Swaps in a minibinder against ArsR

The starting design is a 69-residue helical minibinder that lays its third helix across the regulatory protein ArsR from Pseudomonadota, with support from its second helix and the loop between them.

Target sequence, possibly one domain of the protein: MFQALGDPERLRLMIRLSEQEICVSELAELAQEQLTTVSARLKSLYAARLVKRRRQAKHVFYSIADDHVLQMIRGAVAHAAEPNSPHAHAH

Starting design: QSQVERIDEAYERIKATGMLSEKSIEEIRKNLEYLKRNAGNPVLLEILYNAKQMVLDAAERAKAAAENQ

This is the structural model for those sequences.
């Protein structure tokens, strides 16, 4: 029953970017969406200073710009993957 | 400012349900304080709010699974 604020696909992009730097075409393939749709989301994240970008040859790569945000997202992903016990490895 | 108030109200509502561990509640509180300090950035607020809702939803699913044993 997760009720999202705004556009939850922006969080999904941030989660993907928390794992590695990724170019816009690969992000569109992973999300199974049009390149223009994913680019618009990345532009909104860039304008909010949540992501940074660099150009290398014909590709534009995105990564998370703010280490504090990166740590918060990685922490949230880790907590969501641990269902109810810090000792889930016992299974 | 009104976004900060909505975040505070949502936090208090979630805390009152008793569905989360003290550790999860404290992590959410710390992240909400960061959001409030950055209230002029609504996309940041959206991202961090949705990340915390993801954690809360996972905790609720784990509780429901334990109750259906």
């Amino acid at each position: 029953m997760f009720q999202a604020l705004g556009d939850p696909e922006r969080l999904r992009l941030m989660i993907r970017l928390s794992e590695q730097e990724i170019c816009v075409s690969e992000l569109a393939e992973l999300a199974q969406e049009q390149l223009t749709t994913v680019s618009a989301r990345l532009k909104s994240l860039y304008a909010a200073r949540l992501v940074k970008r660099r150009r290398q040859a014909k590709h534009v790569f995105y990564s998370i710009a703010d280490d504090h945000v990166l740590q918060m997202i990685r922490g949230a992903v880790a907590h969501a993957a641990e269902p109810n016990s810090p000792h889930a490895h016992a299974h | 400012q009104s976004q900060v108030e909505r975040i505070d109200e949502a936090y208090e509502r979630i805390k009152a349900t008793g569905m989360l561990s003290e550790k999860s509640i404290e992590e959410i509180r710390k992240n909400l304080e960061y959001l409030k300090r950055n209230a002029g950035n609504p996309v940041l607020l959206e991202i961090l709010y949705n990340a915390k809702q993801m954690v809360l939803d996972a905790a609720e699913r784990a509780k429901a699974a334990a109750e259906n044993q």

Binder I47, A51 and M54 cover a mostly nonpolar surface that includes target L11, M14, I15 and A76. Binder N31, Y34 and L48 gather around target M72, and binder E46 forms a salt bridge with target R10. No experiments stand behind these structures or binding outcomes; all are predictions. Each mutant is made from the incumbent, the best design so far, and every swap is in the binder.

N50H replaces a helix 3 asparagine that touches target A4, L5 and L11 and hydrogen-bonds to the L5 backbone. Compared with the incumbent, the mutant shows a predicted loss of affinity. It cannot be placed reliably, perhaps for want of that bond.

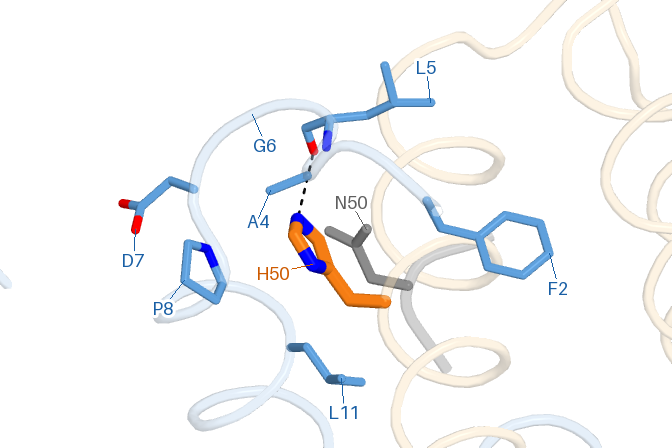
N50H, old side chain gray and new orange, with target A4, L5, P8 and L11 in blue. Dashes in these pictures mark polar contacts in a single prediction; a bond that most other predictions lack is treated as absent in the text.

The next mutant combines N50H with N31D, against target M72, and D57E, where aspartate touches target F2 and bonds to the M1 backbone. Predicted binding moves sharply upward, making this the incumbent. D31 keeps M72, H50 meets target P8 and L11, and E57 lets go. Binder loop residues M19, L20 and S21 engage target E82 and P83, while binder E46 leaves target L5 through D7. The new loop contacts may explain the gain, but no single swap can be credited.

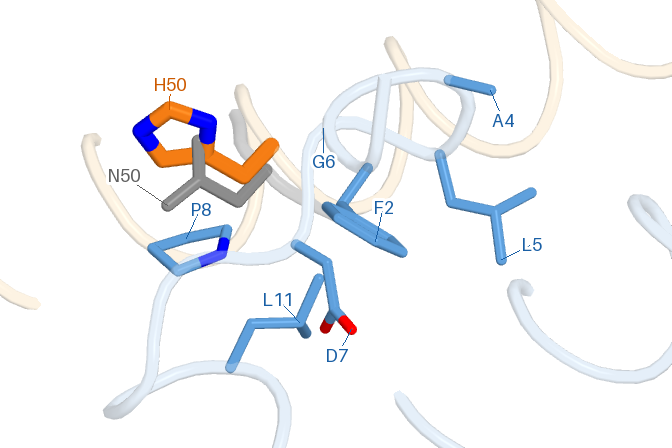
N50H beside target L5, P8 and L11.

Y34F, V43A and A51M alter residues touching target H68 and M72, A48 and L50, and L11, respectively. The mutant is predicted to be strongly affinity-lowering. No dependable binding mode emerges. Methionine may overfill the alanine's space, though the swaps are not separated.

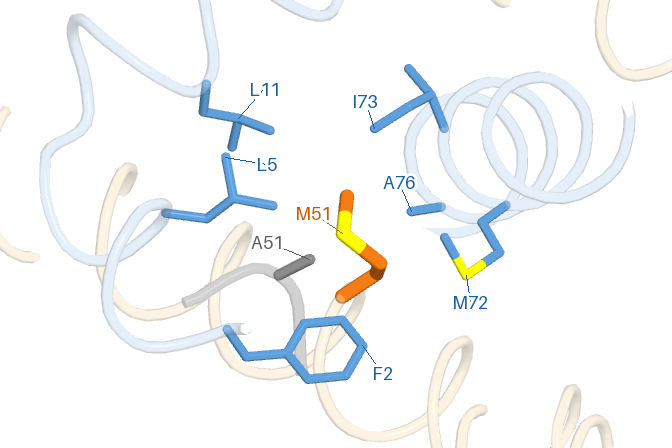
A51M among target L11, M72, I73 and A76.

K52F replaces a helix 3 lysine with no lasting target contact. Next to the incumbent, the mutant is expected to bind better, and it is carried forward. F52 also stays clear of the target, while binder E46 regains target G6 and the D7 backbone. Any effect seems indirect.

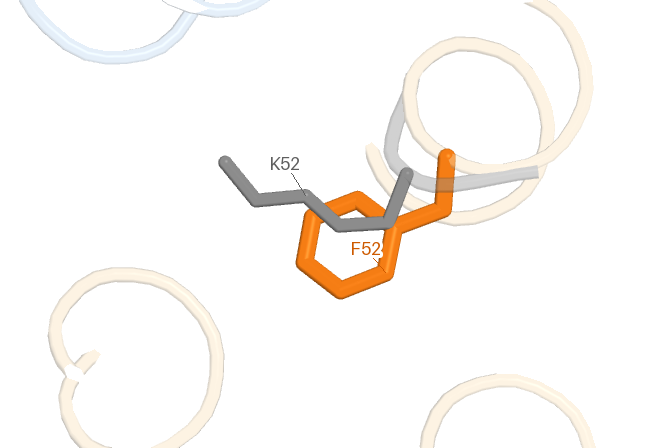
K52F, with no target residue near enough to draw.

N41L changes the loop asparagine that hydrogen-bonds to the backbone of target A48. Compared with the incumbent, it shows a large computed loss of affinity. The complex becomes uncertain. Leucine's side chain cannot make that bond, which probably anchors the loop.

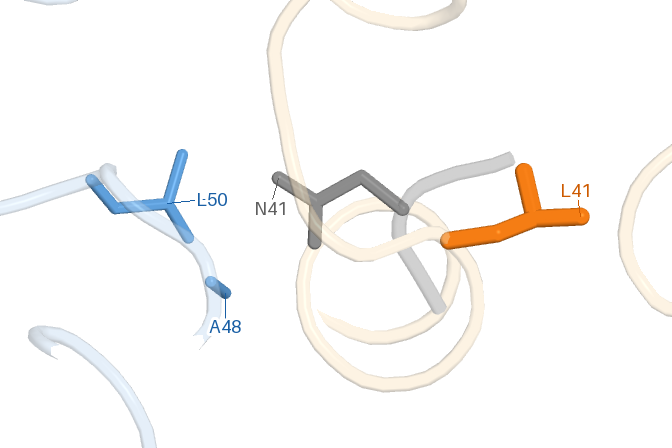
N41L beside target A48 and L50.

E57V replaces a glutamate with no steady partner on the target. Predicted binding moves neither up nor down appreciably, and E57 stays. Valine finds no partner either, which may explain the indifference.

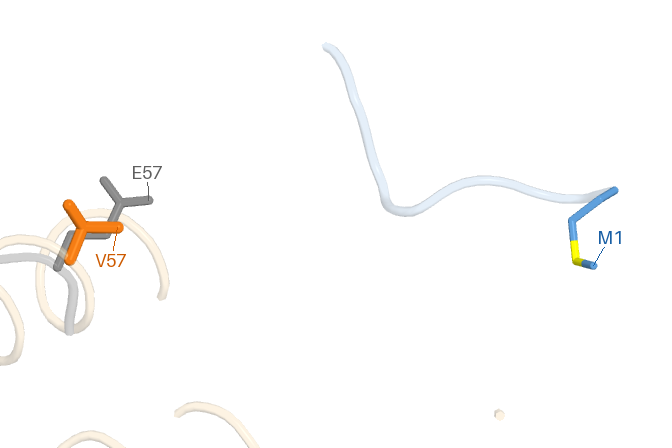
E57V near target M1.

V43W, I47W and A62I enlarge three helix 3 residues: V43 touches target A48 and L50, I47 touches target R10, L11 and M14, and A62 touches target P83. The combination is modelled as severely affinity-lowering. It has no convincing placement, plausibly because two tryptophans crowd a closely fitted face.

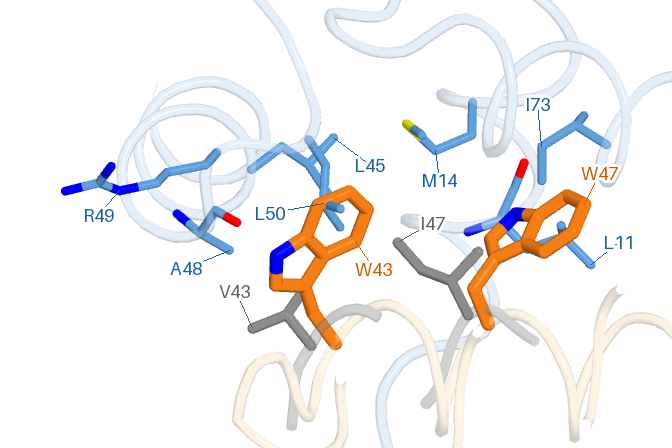
I47W and V43W, laid onto the earlier pose, near target L11, M14, A48 and L50.

E9R, M19Q and D31H change a helix 1 residue without target contacts, a methionine on target P83 and an aspartate on target M72. Next to the incumbent, the mutant is predicted to bind far worse. R9 touches nothing on the target and H31 touches target Q71 and M72, but Q19, L20 and S21 lose target E82 and P83. Release of this binder loop is a likely cause.

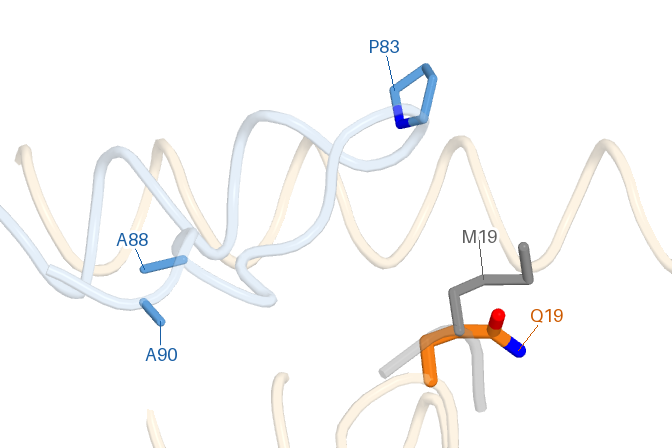
M19Q near target P83, A88 and A90.

Y34A, I47Y and A62P come together. Y34 bonds to target D66 and rests on H68 and M72, I47 sits against target R10, L11 and M14, and A62 meets target P83. The mutant shows a steep predicted loss of affinity against the incumbent. Its position is unresolved; lost ring packing, an oversized tyrosine and a proline in a helix could each contribute.

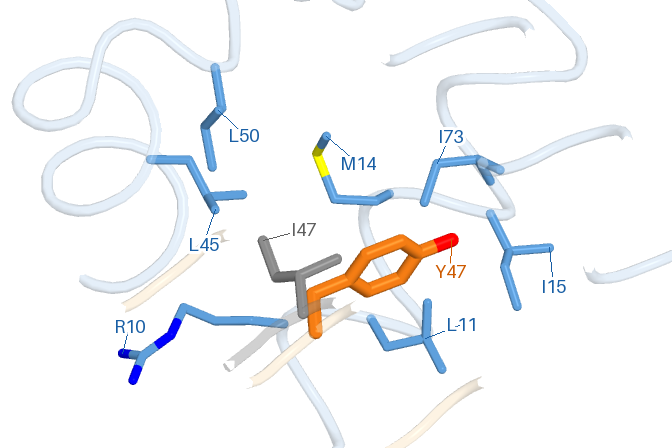
I47Y, laid onto the earlier pose, among target R10, L11 and M14.

M19V shortens the loop residue on target P83. Computed binding holds about level, and M19 stays. Valine still reaches P83, suggesting a smaller nonpolar group suffices, although some binder contacts with target L5 through D7 disappear.

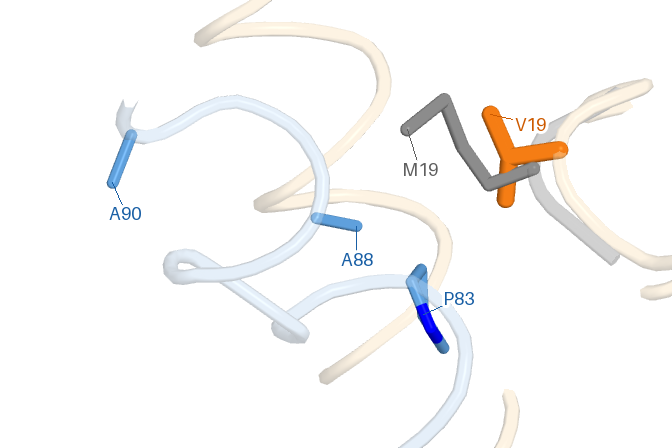
M19V near target P83, A88 and A90.

D31L, Y34L and N41F replace two residues on target M72, the second also touching H68 and bonding to D66, plus the asparagine bonded to target A48. The mutant is computed to be strongly affinity-lowering. No reliable complex results. Losing both hydrogen bonds may matter, particularly the one N41L also removes.

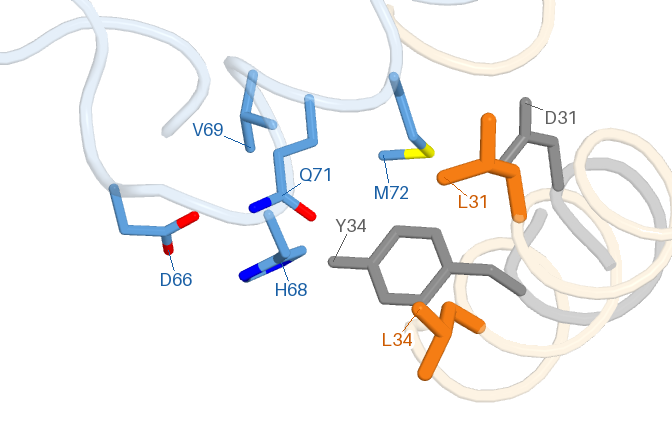
Y34L and D31L beside target D66, H68 and M72.

Y34W, V55F and A58M add bulk where Y34 meets target D66, H68 and M72, V55 meets target A76, H79 and A80, and A58 meets target A80. Next to the incumbent, predicted binding is far worse. The mutant finds no clear seat, possibly because the larger helix 3 residues hold it off the target helix.

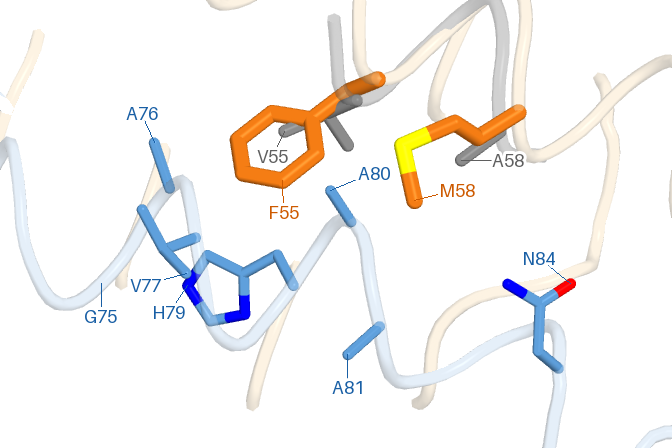
V55F and A58M, laid onto the earlier pose, facing target A76, H79 and A80.

L20F changes the loop leucine on target E82 and P83. The mutant shows essentially no change in predicted affinity and is not kept. F20 holds both contacts, which may be why it is tolerated, though binder S21 loses a hydrogen bond to E82.

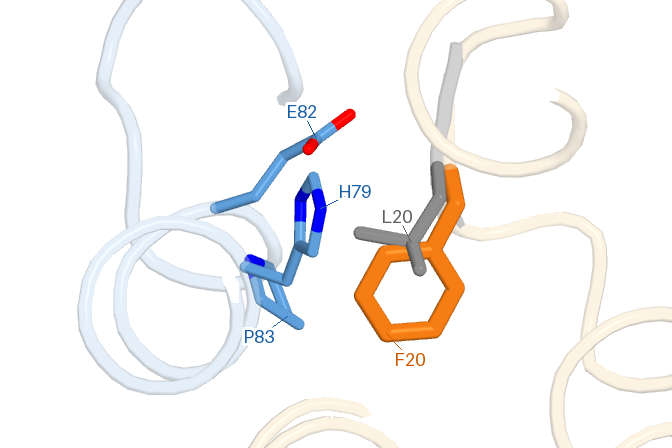
L20F beside target H79, E82 and P83.

L20A, L48I and M54I alter that same leucine, another on target M72, and a methionine spanning target I15, A76, V77 and A80. Expected binding moves sharply downward. I48 keeps M72, but A20 and binder M19 disengage, and I54 touches only target L11. Both loop release and isoleucine's shorter reach are plausible causes.

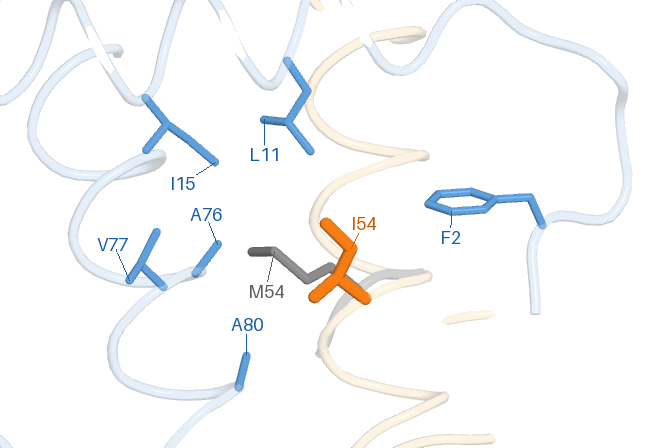
M54I among target L11, I15, A76, V77 and A80.

Y34W alone replaces the tyrosine on target D66, H68 and M72. It is predicted to be affinity-preserving, and Y34 stays. W34 keeps H68 and M72 without the D66 bond, while binder V43 gains target R10 and binder L44 gains target V69. The bond appears dispensable, and the earlier triple's loss probably involves V55F or A58M.

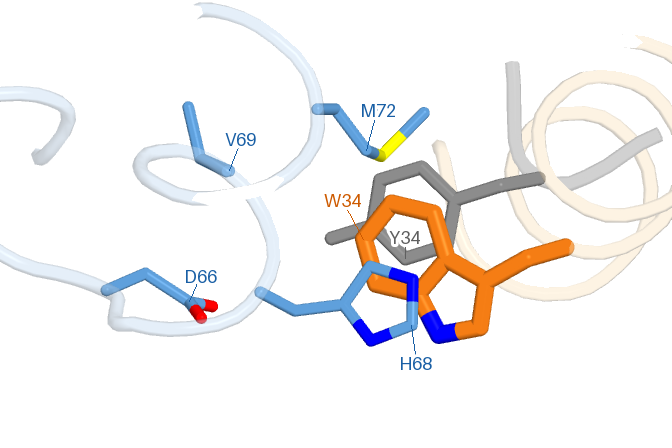
Y34W beside target D66, H68, V69 and M72.

I47V trims the residue against target R10, L11 and M14. The mutant is expected to bind about as well as the incumbent, which stands. V47 retains only M14, so the contacts do not explain the tolerance.

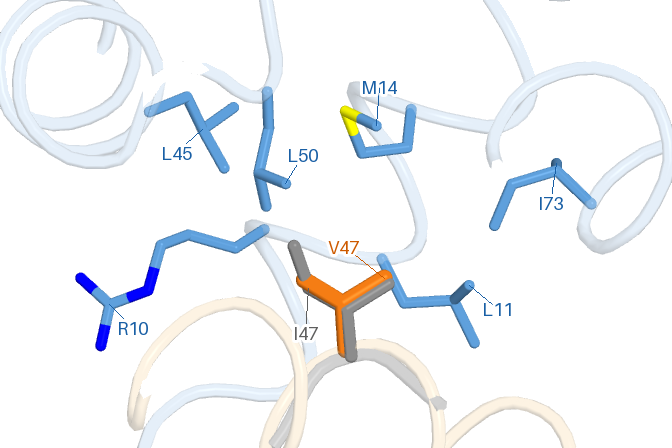
I47V among target R10, L11 and M14.

L44V shortens a helix 3 leucine on target L50. Compared with the incumbent, it shows a large predicted loss of affinity. V44 still touches L50, but binder V43 loses it and binder E46 loses its bond to the target D7 backbone. The shorter, beta-branched side chain may shift how this end of the helix sits.

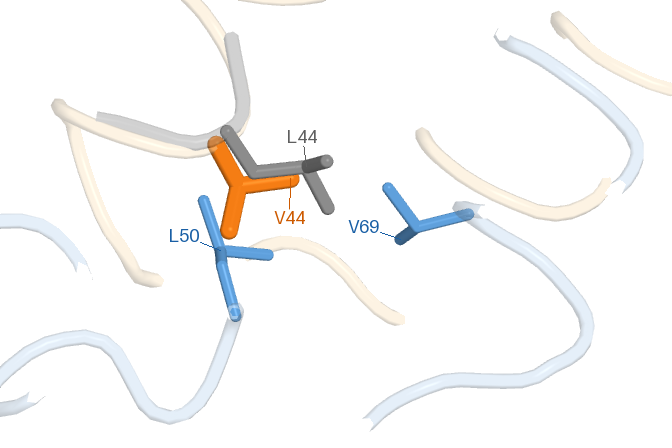
L44V beside target L50 and V69.

L48M replaces the helix 3 leucine on target M72. Predicted binding moves upward, and the mutant becomes the incumbent. M48 keeps M72, binder L35 joins it there, and binder L44 reaches target V69. Flexible methionine may let its neighbors settle closer.

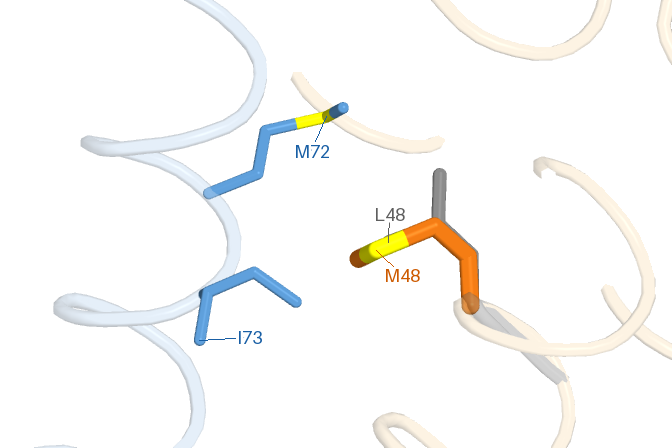
L48M beside target M72 and I73.

The best design overall carries N31D, L48M, N50H, K52F and D57E, and is predicted to bind far better than the start, with a confidently modelled interface.

Final design: QSQVERIDEAYERIKATGMLSEKSIEEIRKDLEYLKRNAGNPVLLEIMYHAFQMVLEAAERAKAAAENQ

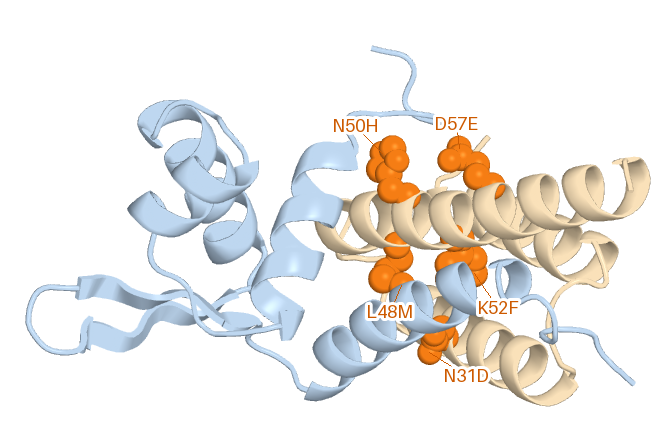
The final complex, target pale blue and binder pale orange, with side chains that differ from the start as orange spheres.

The predictions favor a closely fitted nonpolar face on binder helix 3: leucine at 44 against target L50 and V69, isoleucine or valine at 47 by target M14, and methionine at 48 on target M72. Methionine at 54 and small residues at 51, 55 and 58 also seem preferred, though that evidence comes from combined swaps.

Around this face, they favor binder N41 bonded to the target A48 backbone, tyrosine or tryptophan at 34 over target H68 and M72, and nonpolar residues at 19 and 20 by target E82 and P83. Binder E46 keeps its salt bridge to target R10, and binder H50 is favored only in the company of D31 and E57. They argue against a nonpolar residue at 41, valine at 44, several bulky additions to the helix 3 face at once, and changes that release the loop from the target.